# Side-chain swaps in a minibinder against Peptidase M23

The target was Peptidase M23 from Corynebacterium, possibly a single domain of it.

Target sequence: MITFDEAVEKVFHHRGPLAGAAETETHWLFSASRPDNSIGPTLVNRETGEIEQYDTNPKNWRPVLKQFRAQEPKQMPIPEEFYEEPEHIKAP

Starting minibinder sequence: QKQQRRSRKQPKLTKKQLKKRLKKIKKQLKKLMKGNPPASQVVDEKSARELLPVVVNFITKLVIFGLDPEEAEDIAEELHDVVEDEEEQQ

Computed backbone of the complex, before any changes:
């Protein structure tokens, strides 16, 4: 089992600056500040500390996000040093 | 509209701002969804490959902010179907 701060640091080194996070009993879910072509949702298992990185195929992650949502996620603040405001405000 | 005081650091997005972004993405994705009937309006494989990660990242944000992602997820599946169909042509 790891702490949220440890998870944030792991995910930051994994995919760079973060724009948001949420917590359930079993997982954290992170959104990246910078979208990447092949990267889907990023979760961390709170018990094992392992990053669970999905690709963009909804068949692989849609059930996972459904389960995550069922656990009533709570927003977690990203420490300022790992946070970047996302630029995706504009349409492509 | 910017310039404020404390809105630049911690979660700057309010529910109102997320709803506006969702509405914007829905409009763009509706153009893609209309491609379901007409082939000429179907997003080509290149556009679908570029939009899919953006939509998935948006879905992730919706989930984090406690908003329902179902419509955006349906759109992501349609985009992925376009990408997958192209790969099967090989």
């Amino acid at each position: 089992m790891i702490t949220f701060d440890e998870a944030v640091e792991k995910v930051f080194h994994h995919r760079g600056p973060l724009a948001g996070a949420a917590e359930t009993e079993t997982h954290w879910l992170f959104s990246a500040s910078r979208p990447d072509n092949s990267i889907g949702p990023t979760l961390v298992n709170r018990e094992t500390g392992e990053i669970e990185q999905y690709d963009t195929n909804p068949k692989n992650w849609r059930p996972v996000l459904k389960q995550f949502r069922a656990q009533e996620p709570k927003q977690m603040p990203i420490p300022e040093e790992f946070y970047e405001e996302p630029e995706h405000i504009k349409a492509p | 509209q910017k310039q404020q005081r404390r809105s630049r650091k911690q979660p700057k997005l309010t529910k109102k701002q997320l709803k506006k972004r969702l509405k914007k993405i829905k409009k763009q994705l509706k153009k893609l969804m209309k491609g379901n009937p007409p082939a000429s309006q179907v997003v080509d494989e290149k556009s679908a490959r570029e939009l899919l990660p953006v939509v998935v990242n948006f879905i992730t944000k919706l989930v984090i902010f406690g908003l329902d992602p179902e419509e955006a997820e349906d759109i992501a599946e349609e985009l992925h179907d376009v990408v997958e169909d192209e790969e099967e042509q090989q």

All structures and binding effects described here were predicted, and none was measured.

## K12N, N57M and V63M

The first variant combined K12N in a loop with N57M and V63M on helix 4, and its predicted affinity was about that of the starting design. Binder M57 settled against target P35, P86 and I89, and M63 added target L65 to the valine's contacts. However, N12 gave up a glancing contact with target Y83, and binder I64 lost target L29 and F30. Gains and losses may have cancelled, and the starting design remained the parent.

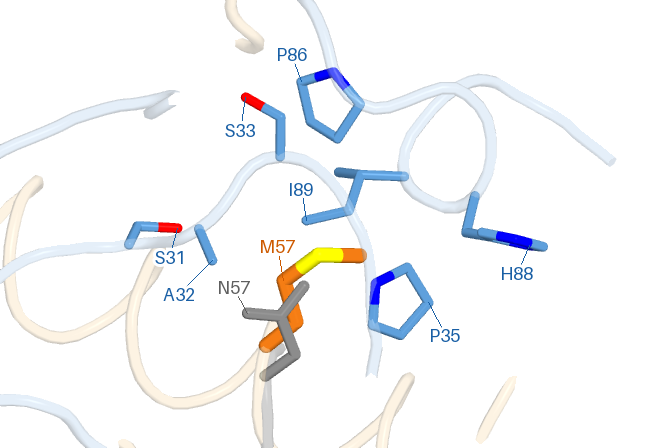
N57M is shown with the old side chain in gray, the new one in orange and target residues, including P35, P86 and I89, in blue. The close-ups each come from a single predicted structure, whose polar contacts are dashed; the discussion ignores those that don't recur across predictions.

## A39Y

Swapping A39Y into helix 3 left predicted affinity essentially unchanged. Neither alanine nor tyrosine made lasting contact with the target, and the swap was not kept.

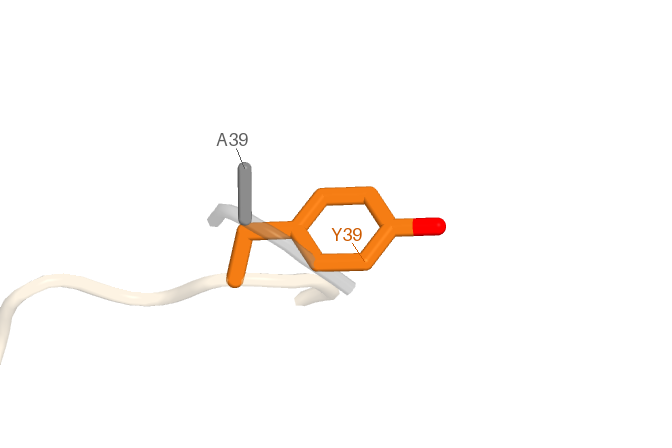
A39Y is shown with no target residue near enough to draw.

## Q10M, Q28F and H80V

Together, Q10M, Q28F and H80V were expected neither to help nor to hurt. In the binder's loop, M10 lay against target Q75 and P77, while nearby R8 formed a salt bridge with target D5. F28 on helix 2 stayed out of the interface, and V80 on helix 5 met target N57 and P58 as histidine had. The added loop contacts brought no evident benefit, so the parent stood.

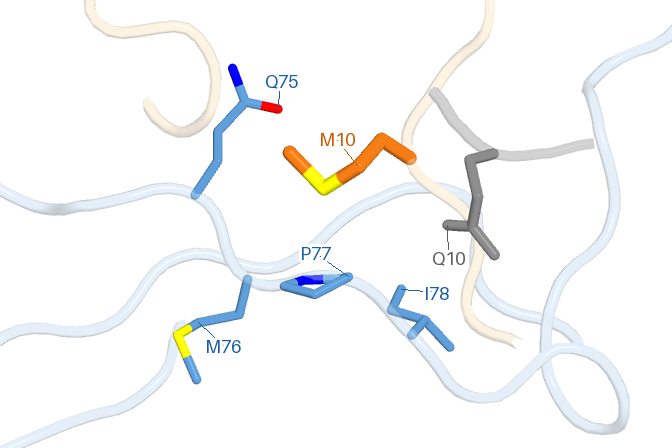
Q10M is shown beside target Q75, M76, P77 and I78.

## K12L, L52D and E73D

With K12L, L52D and E73D, predicted affinity was far lower, and the variant was dropped. The binder could not be placed reliably, leaving no new contacts to interpret. In the parent, loop residue K12 had only grazed target Y83, L52 on helix 4 had rested on target T56, and E73 on helix 5 had lain against target W61 and paired with R62. Putting a charge in place of the leucine or shortening the acid could each have been costly, but this variant did not separate the swaps.

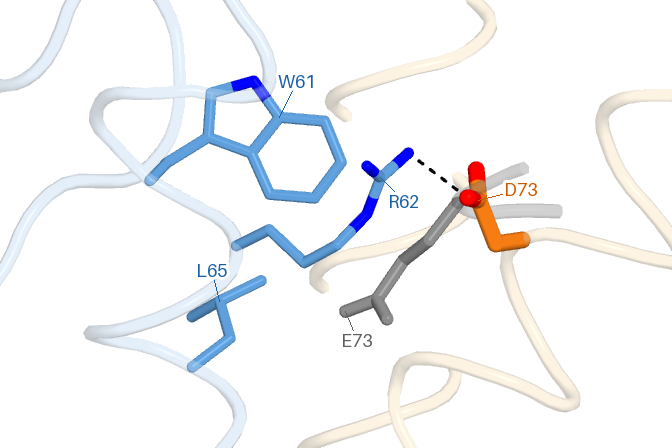
E73D is shown with target W61, R62 and L65.

## E77D

E77D on helix 5 made little difference to predicted affinity and was not retained. The shorter acid lost contact with target P58 but preserved the salt bridge to R62, suggesting that glutamate's extra reach was dispensable here.

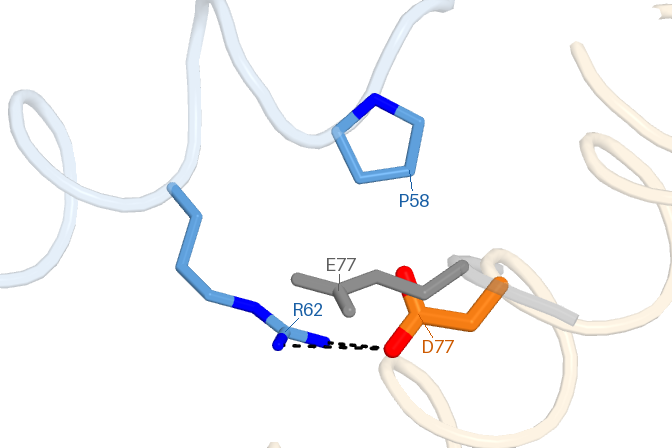
E77D is shown next to target P58 and R62.

## K24R and L52S

The pair K24R and L52S was expected to hurt badly. Position 24 on helix 2 made no stable contact with either side chain, whereas S52 lost the leucine's hold on target T56. The binder shifted, bringing its L51 onto target W61 and pulling its V63 off target L29, F68 and R69. Both variants with a polar residue at 52 had now fared poorly, which suggested that leucine helped seat helix 4, although neither tested that swap alone. The parent was retained.

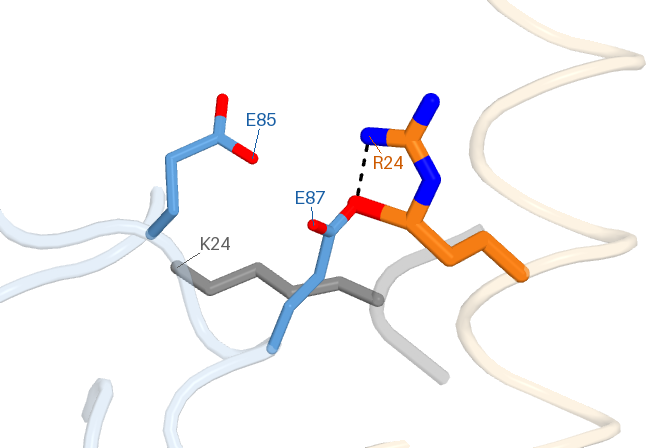
K24R is shown near target E85 and E87, with the old binder superimposed on the new pose.

## P69Y and E84Q

Predicted affinity held roughly steady with P69Y and E84Q, both on helix 5. Tyrosine leaned on target R69 as proline had, and Q84 lost only a marginal contact with target K59. The binder backbone at G66 and L67 gained hydrogen bonds to target R69, while binder V63 traded that arginine for target L65. Neither swap was carried forward.

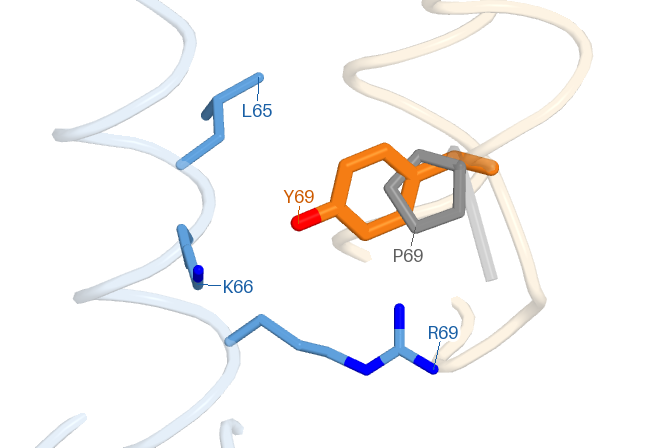
P69Y is shown with target L65, K66 and R69.

## R21Y

R21Y on helix 2 was expected to be about neutral. The tyrosine reached target I89, where arginine had lacked a regular partner, but this hydrophobic contact apparently added little, and the parent stayed.

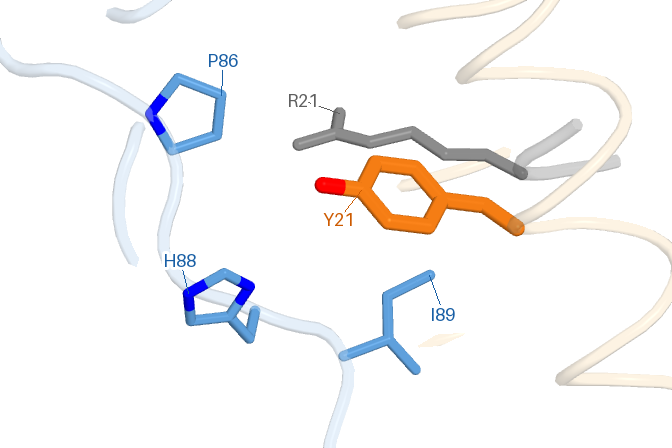
R21Y is shown alongside target P86, H88 and I89.

## K9D, L51V and A76W

Combining K9D, L51V and A76W lowered predicted affinity sharply. On helix 5, the small A76 had sat against target W61. Tryptophan spread onto target T56, N57 and P58 as well, while binder D74 lost its salt bridge to target R62 and binder E77 came off target P58. The bulky ring may have disturbed the helix's fit. Still, loop residue D9 lost faint contacts with target E80 and Y83, and V51 on helix 4 picked up target I89, so the blame was uncertain. The variant was set aside.

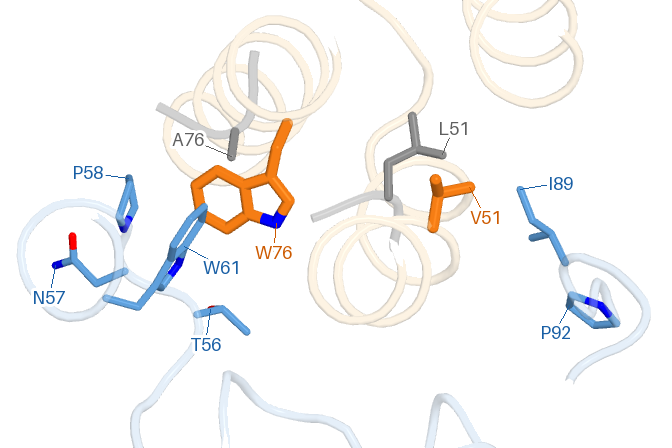
A76W and L51V are shown with target T56, N57, P58, W61, I89 and P92.

## P53R, T60L and V63E

The helix 4 swaps P53R, T60L and V63E gave much the same predicted affinity as the parent. R53 hydrogen-bonded to target N37, L60 exchanged target L29 for P41, and E63 left target F68 but formed a salt bridge with R69. Meanwhile, binder V56 lost target G40 and P41, and binder I64 lost target F30. The polar gains perhaps only paid for the lost packing, and none of the swaps was kept.

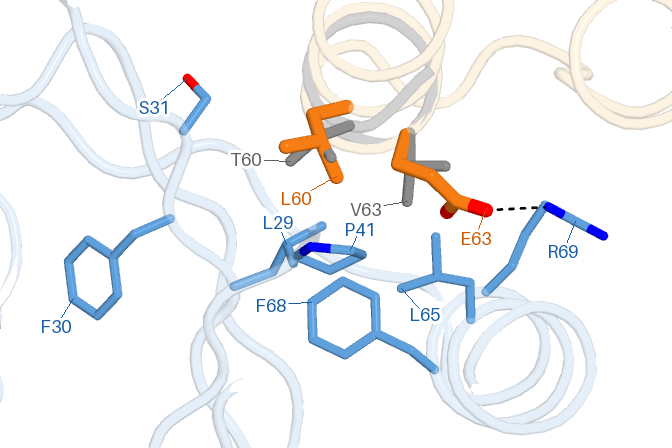
V63E and T60L are shown among target L29, S31, P41, F68 and R69.

## K46L and P53G

K46L and P53G together were expected to help, and this variant became the parent. Loop position 46 had no settled contact before or after. On helix 4, proline had pressed against target D36 and N37, whereas glycine only brushed P35 and N37, and binder R49 gained a hydrogen bond to target T56. Proline constrains a helix and lacks a backbone amide hydrogen, so removing it may have eased the fit. Arginine there had brought no net gain alongside other swaps, however, so small size or K46L could also have mattered.

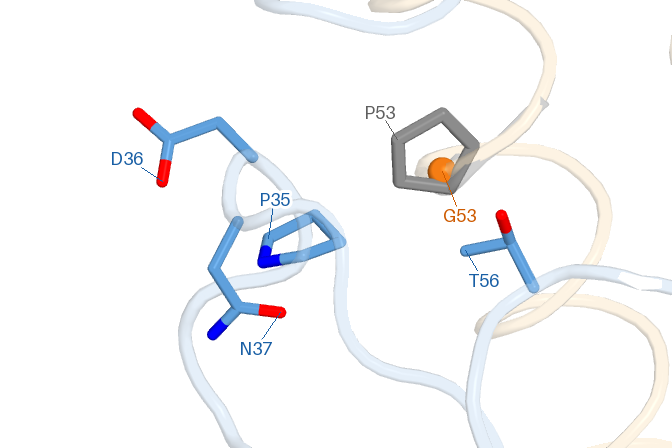
P53G is shown beside target P35, D36, N37 and T56.

## D74Q

With D74Q alone on helix 5, predicted affinity was higher, and the swap was carried forward. The local contacts did not explain this, since glutamine gave up the salt bridge to target R62 and found no replacement. Farther away, binder V54 and F58 came against target I89, and binder K61 hydrogen-bonded to its backbone. Possibly the binder settled differently once this acid was gone, with its E73 and E77 still available to the arginine.

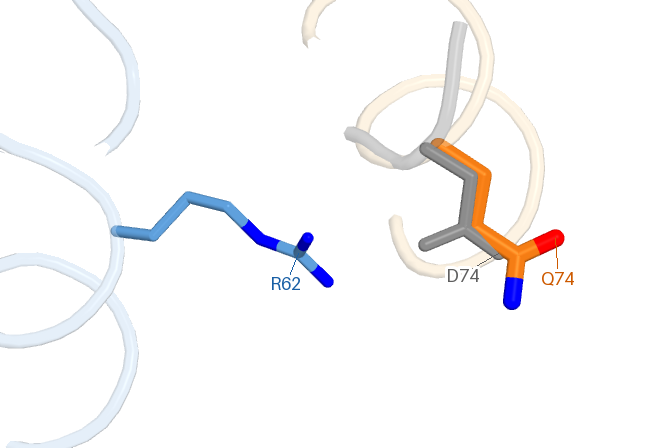
D74Q is shown with target R62.

## A39Y, V54L and V63T

Adding A39Y, V54L and V63T raised predicted affinity, and all three passed into the new parent. Binder A39 on helix 3 had by now come against target H88 and I89, and tyrosine retained only I89. On helix 4, L54 kept target P35 and I89, and T63 kept target L29, F68 and R69. Elsewhere, binder P38 met target E87 and binder E73 gained a salt bridge to target R69, while binder F58 and K61 let go of target I89. Leucine may have filled its hydrophobic site better, or threonine may have suited a partly polar one, but no swap could be credited individually.

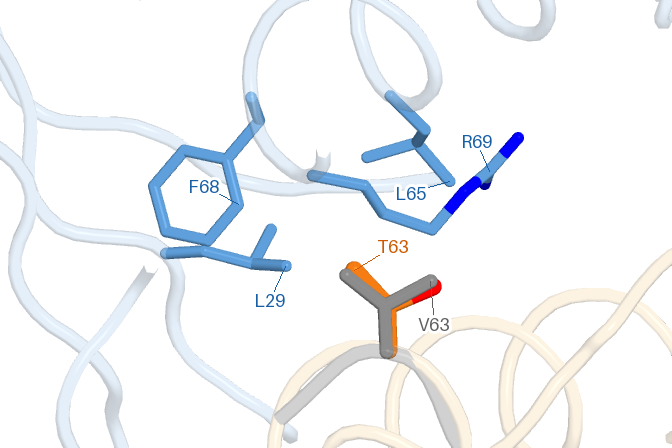
V63T is shown among target L29, L65, F68 and R69.

## E73R

The charge reversal E73R on helix 5 was expected to hurt. Arginine still lay against target W61 and R62, but the salt bridges to target R62 and R69 disappeared, and a positive charge now sat close to R62. Binder E70 also lost its pairing with that residue. Lost attraction and added repulsion were the likely causes, and the parent kept its glutamate.

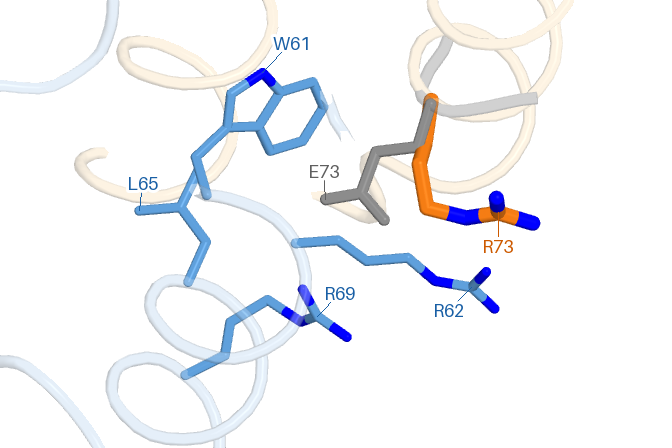
E73R is shown with target W61, R62, L65 and R69.

## E45Q

Predicted affinity hardly moved with E45Q on helix 3. Glutamate had made no consistent contact, and glutamine merely skimmed target A91, so this charge seemed unimportant. The swap was not adopted.

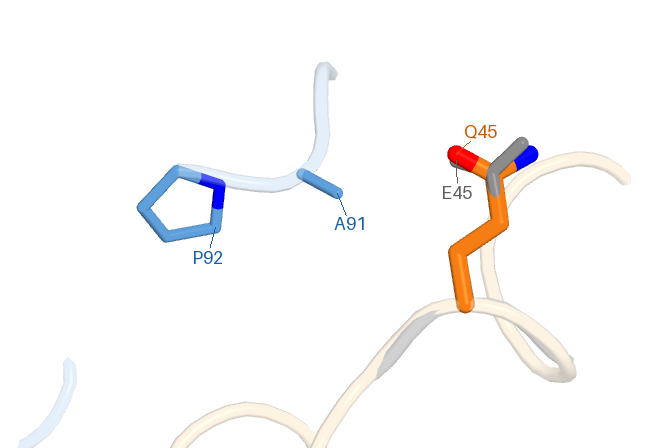
E45Q is shown near target A91 and P92.

## N57L and E73H

The variant carrying N57L and E73H had lower predicted affinity and was discarded. On helix 4, L57 stayed against target P35 but could not make asparagine's hydrogen bond to the backbone of target A32. On helix 5, H73 touched target W61 and R62 without the glutamate's salt bridges, and binder A76 came away from W61. New hydrogen bonds from binder R49 and L67 evidently did not compensate. The result fitted a preference for an acid at 73, though N57L may have contributed.

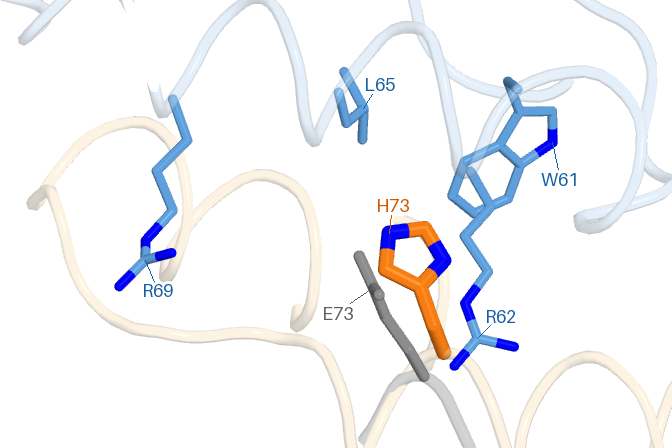
E73H is shown beside target W61, R62, L65 and R69.

## V56F

On its own, V56F in helix 4 was expected to hurt greatly. Valine had nestled among target G40, P41, T56 and W61, and phenylalanine kept all but T56. Binder L52 also lost target T56, and binder N57 lost its hydrogen bond to target A32. The ring was probably too large for the site and displaced its neighbours. The parent was unchanged.

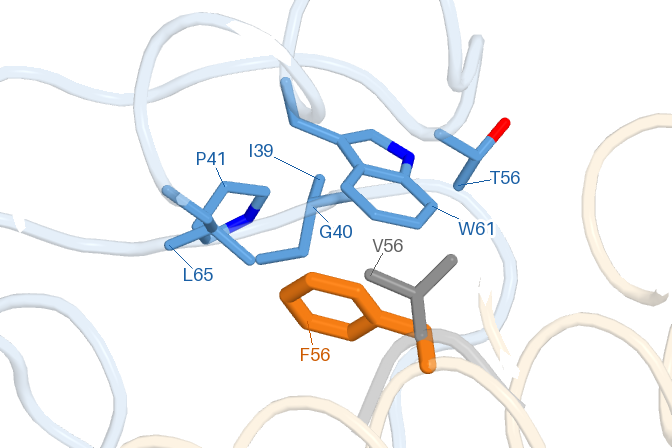
V56F is shown among target G40, P41, T56 and W61.

## R49P and E73D

R49P with E73D left predicted affinity about level, and neither was kept. Proline on helix 4 lost the arginine's hydrogen bond to target T56 and scarcely reached N37, while binder T63 gained a hydrogen bond to target R69. D73 lost target W61 but maintained the salt bridges to R62 and R69, suggesting that charge mattered more than length. This also pointed toward L52D in the earlier variant containing E73D, although the parents differed.

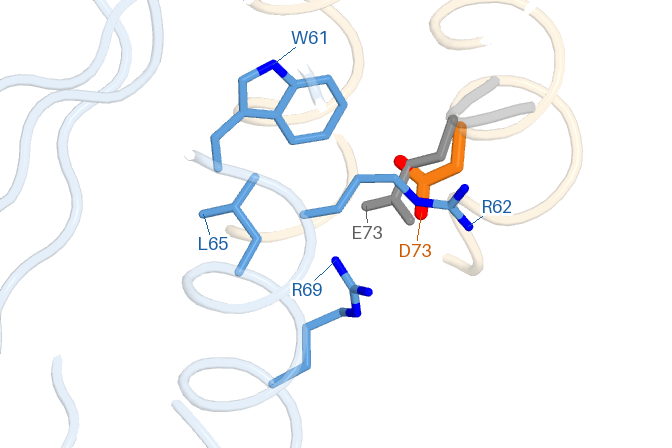
E73D is shown next to target W61, R62, L65 and R69.

## The design with A39Y, K46L, P53G, V54L, V63T and D74Q

The best design carried these six swaps, and its predicted affinity was far higher than that of the start. Its interface was modelled with confidence.

Final sequence: QKQQRRSRKQPKLTKKQLKKRLKKIKKQLKKLMKGNPPYSQVVDELSARELLGLVVNFITKLTIFGLDPEEAEQIAEELHDVVEDEEEQQ

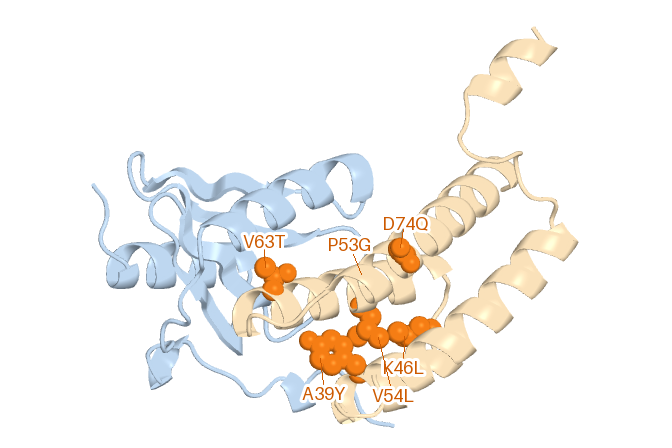
The whole complex is shown with the target in pale blue, the binder in pale orange and side chains that differ from the start as orange spheres.

## What the predictions favored

Binder helices 4 and 5 carried most of the interface. On helix 4, the predictions favored nonpolar side chains of fitting size, with L52 on target T56 and a compact V56 among target G40, P41, T56 and W61. Binder I59 covered target W61, and I64 lay across the target strands at G20 to A22 and L29 to S31, though neither was varied. The best design also had glycine at 53, leucine at 54 against target P35 and I89, a hydrogen-bonding asparagine at 57 and threonine at the fairly tolerant position 63, all tested only in combinations.

On helix 5, the predictions favored an acid at 73 facing target R62 and R69, with either length tolerated there or at 77. Neutral glutamine was preferred to aspartate at 74, and alanine appeared to suit 76 against target W61. The predictions argued against an aromatic ring at 56 and a positive charge at 73, and less directly against histidine at 73, polar residues at 52 and bulk at 76. Extra contacts from the binder's early loop and helix 2 brought no clear gain in predicted affinity.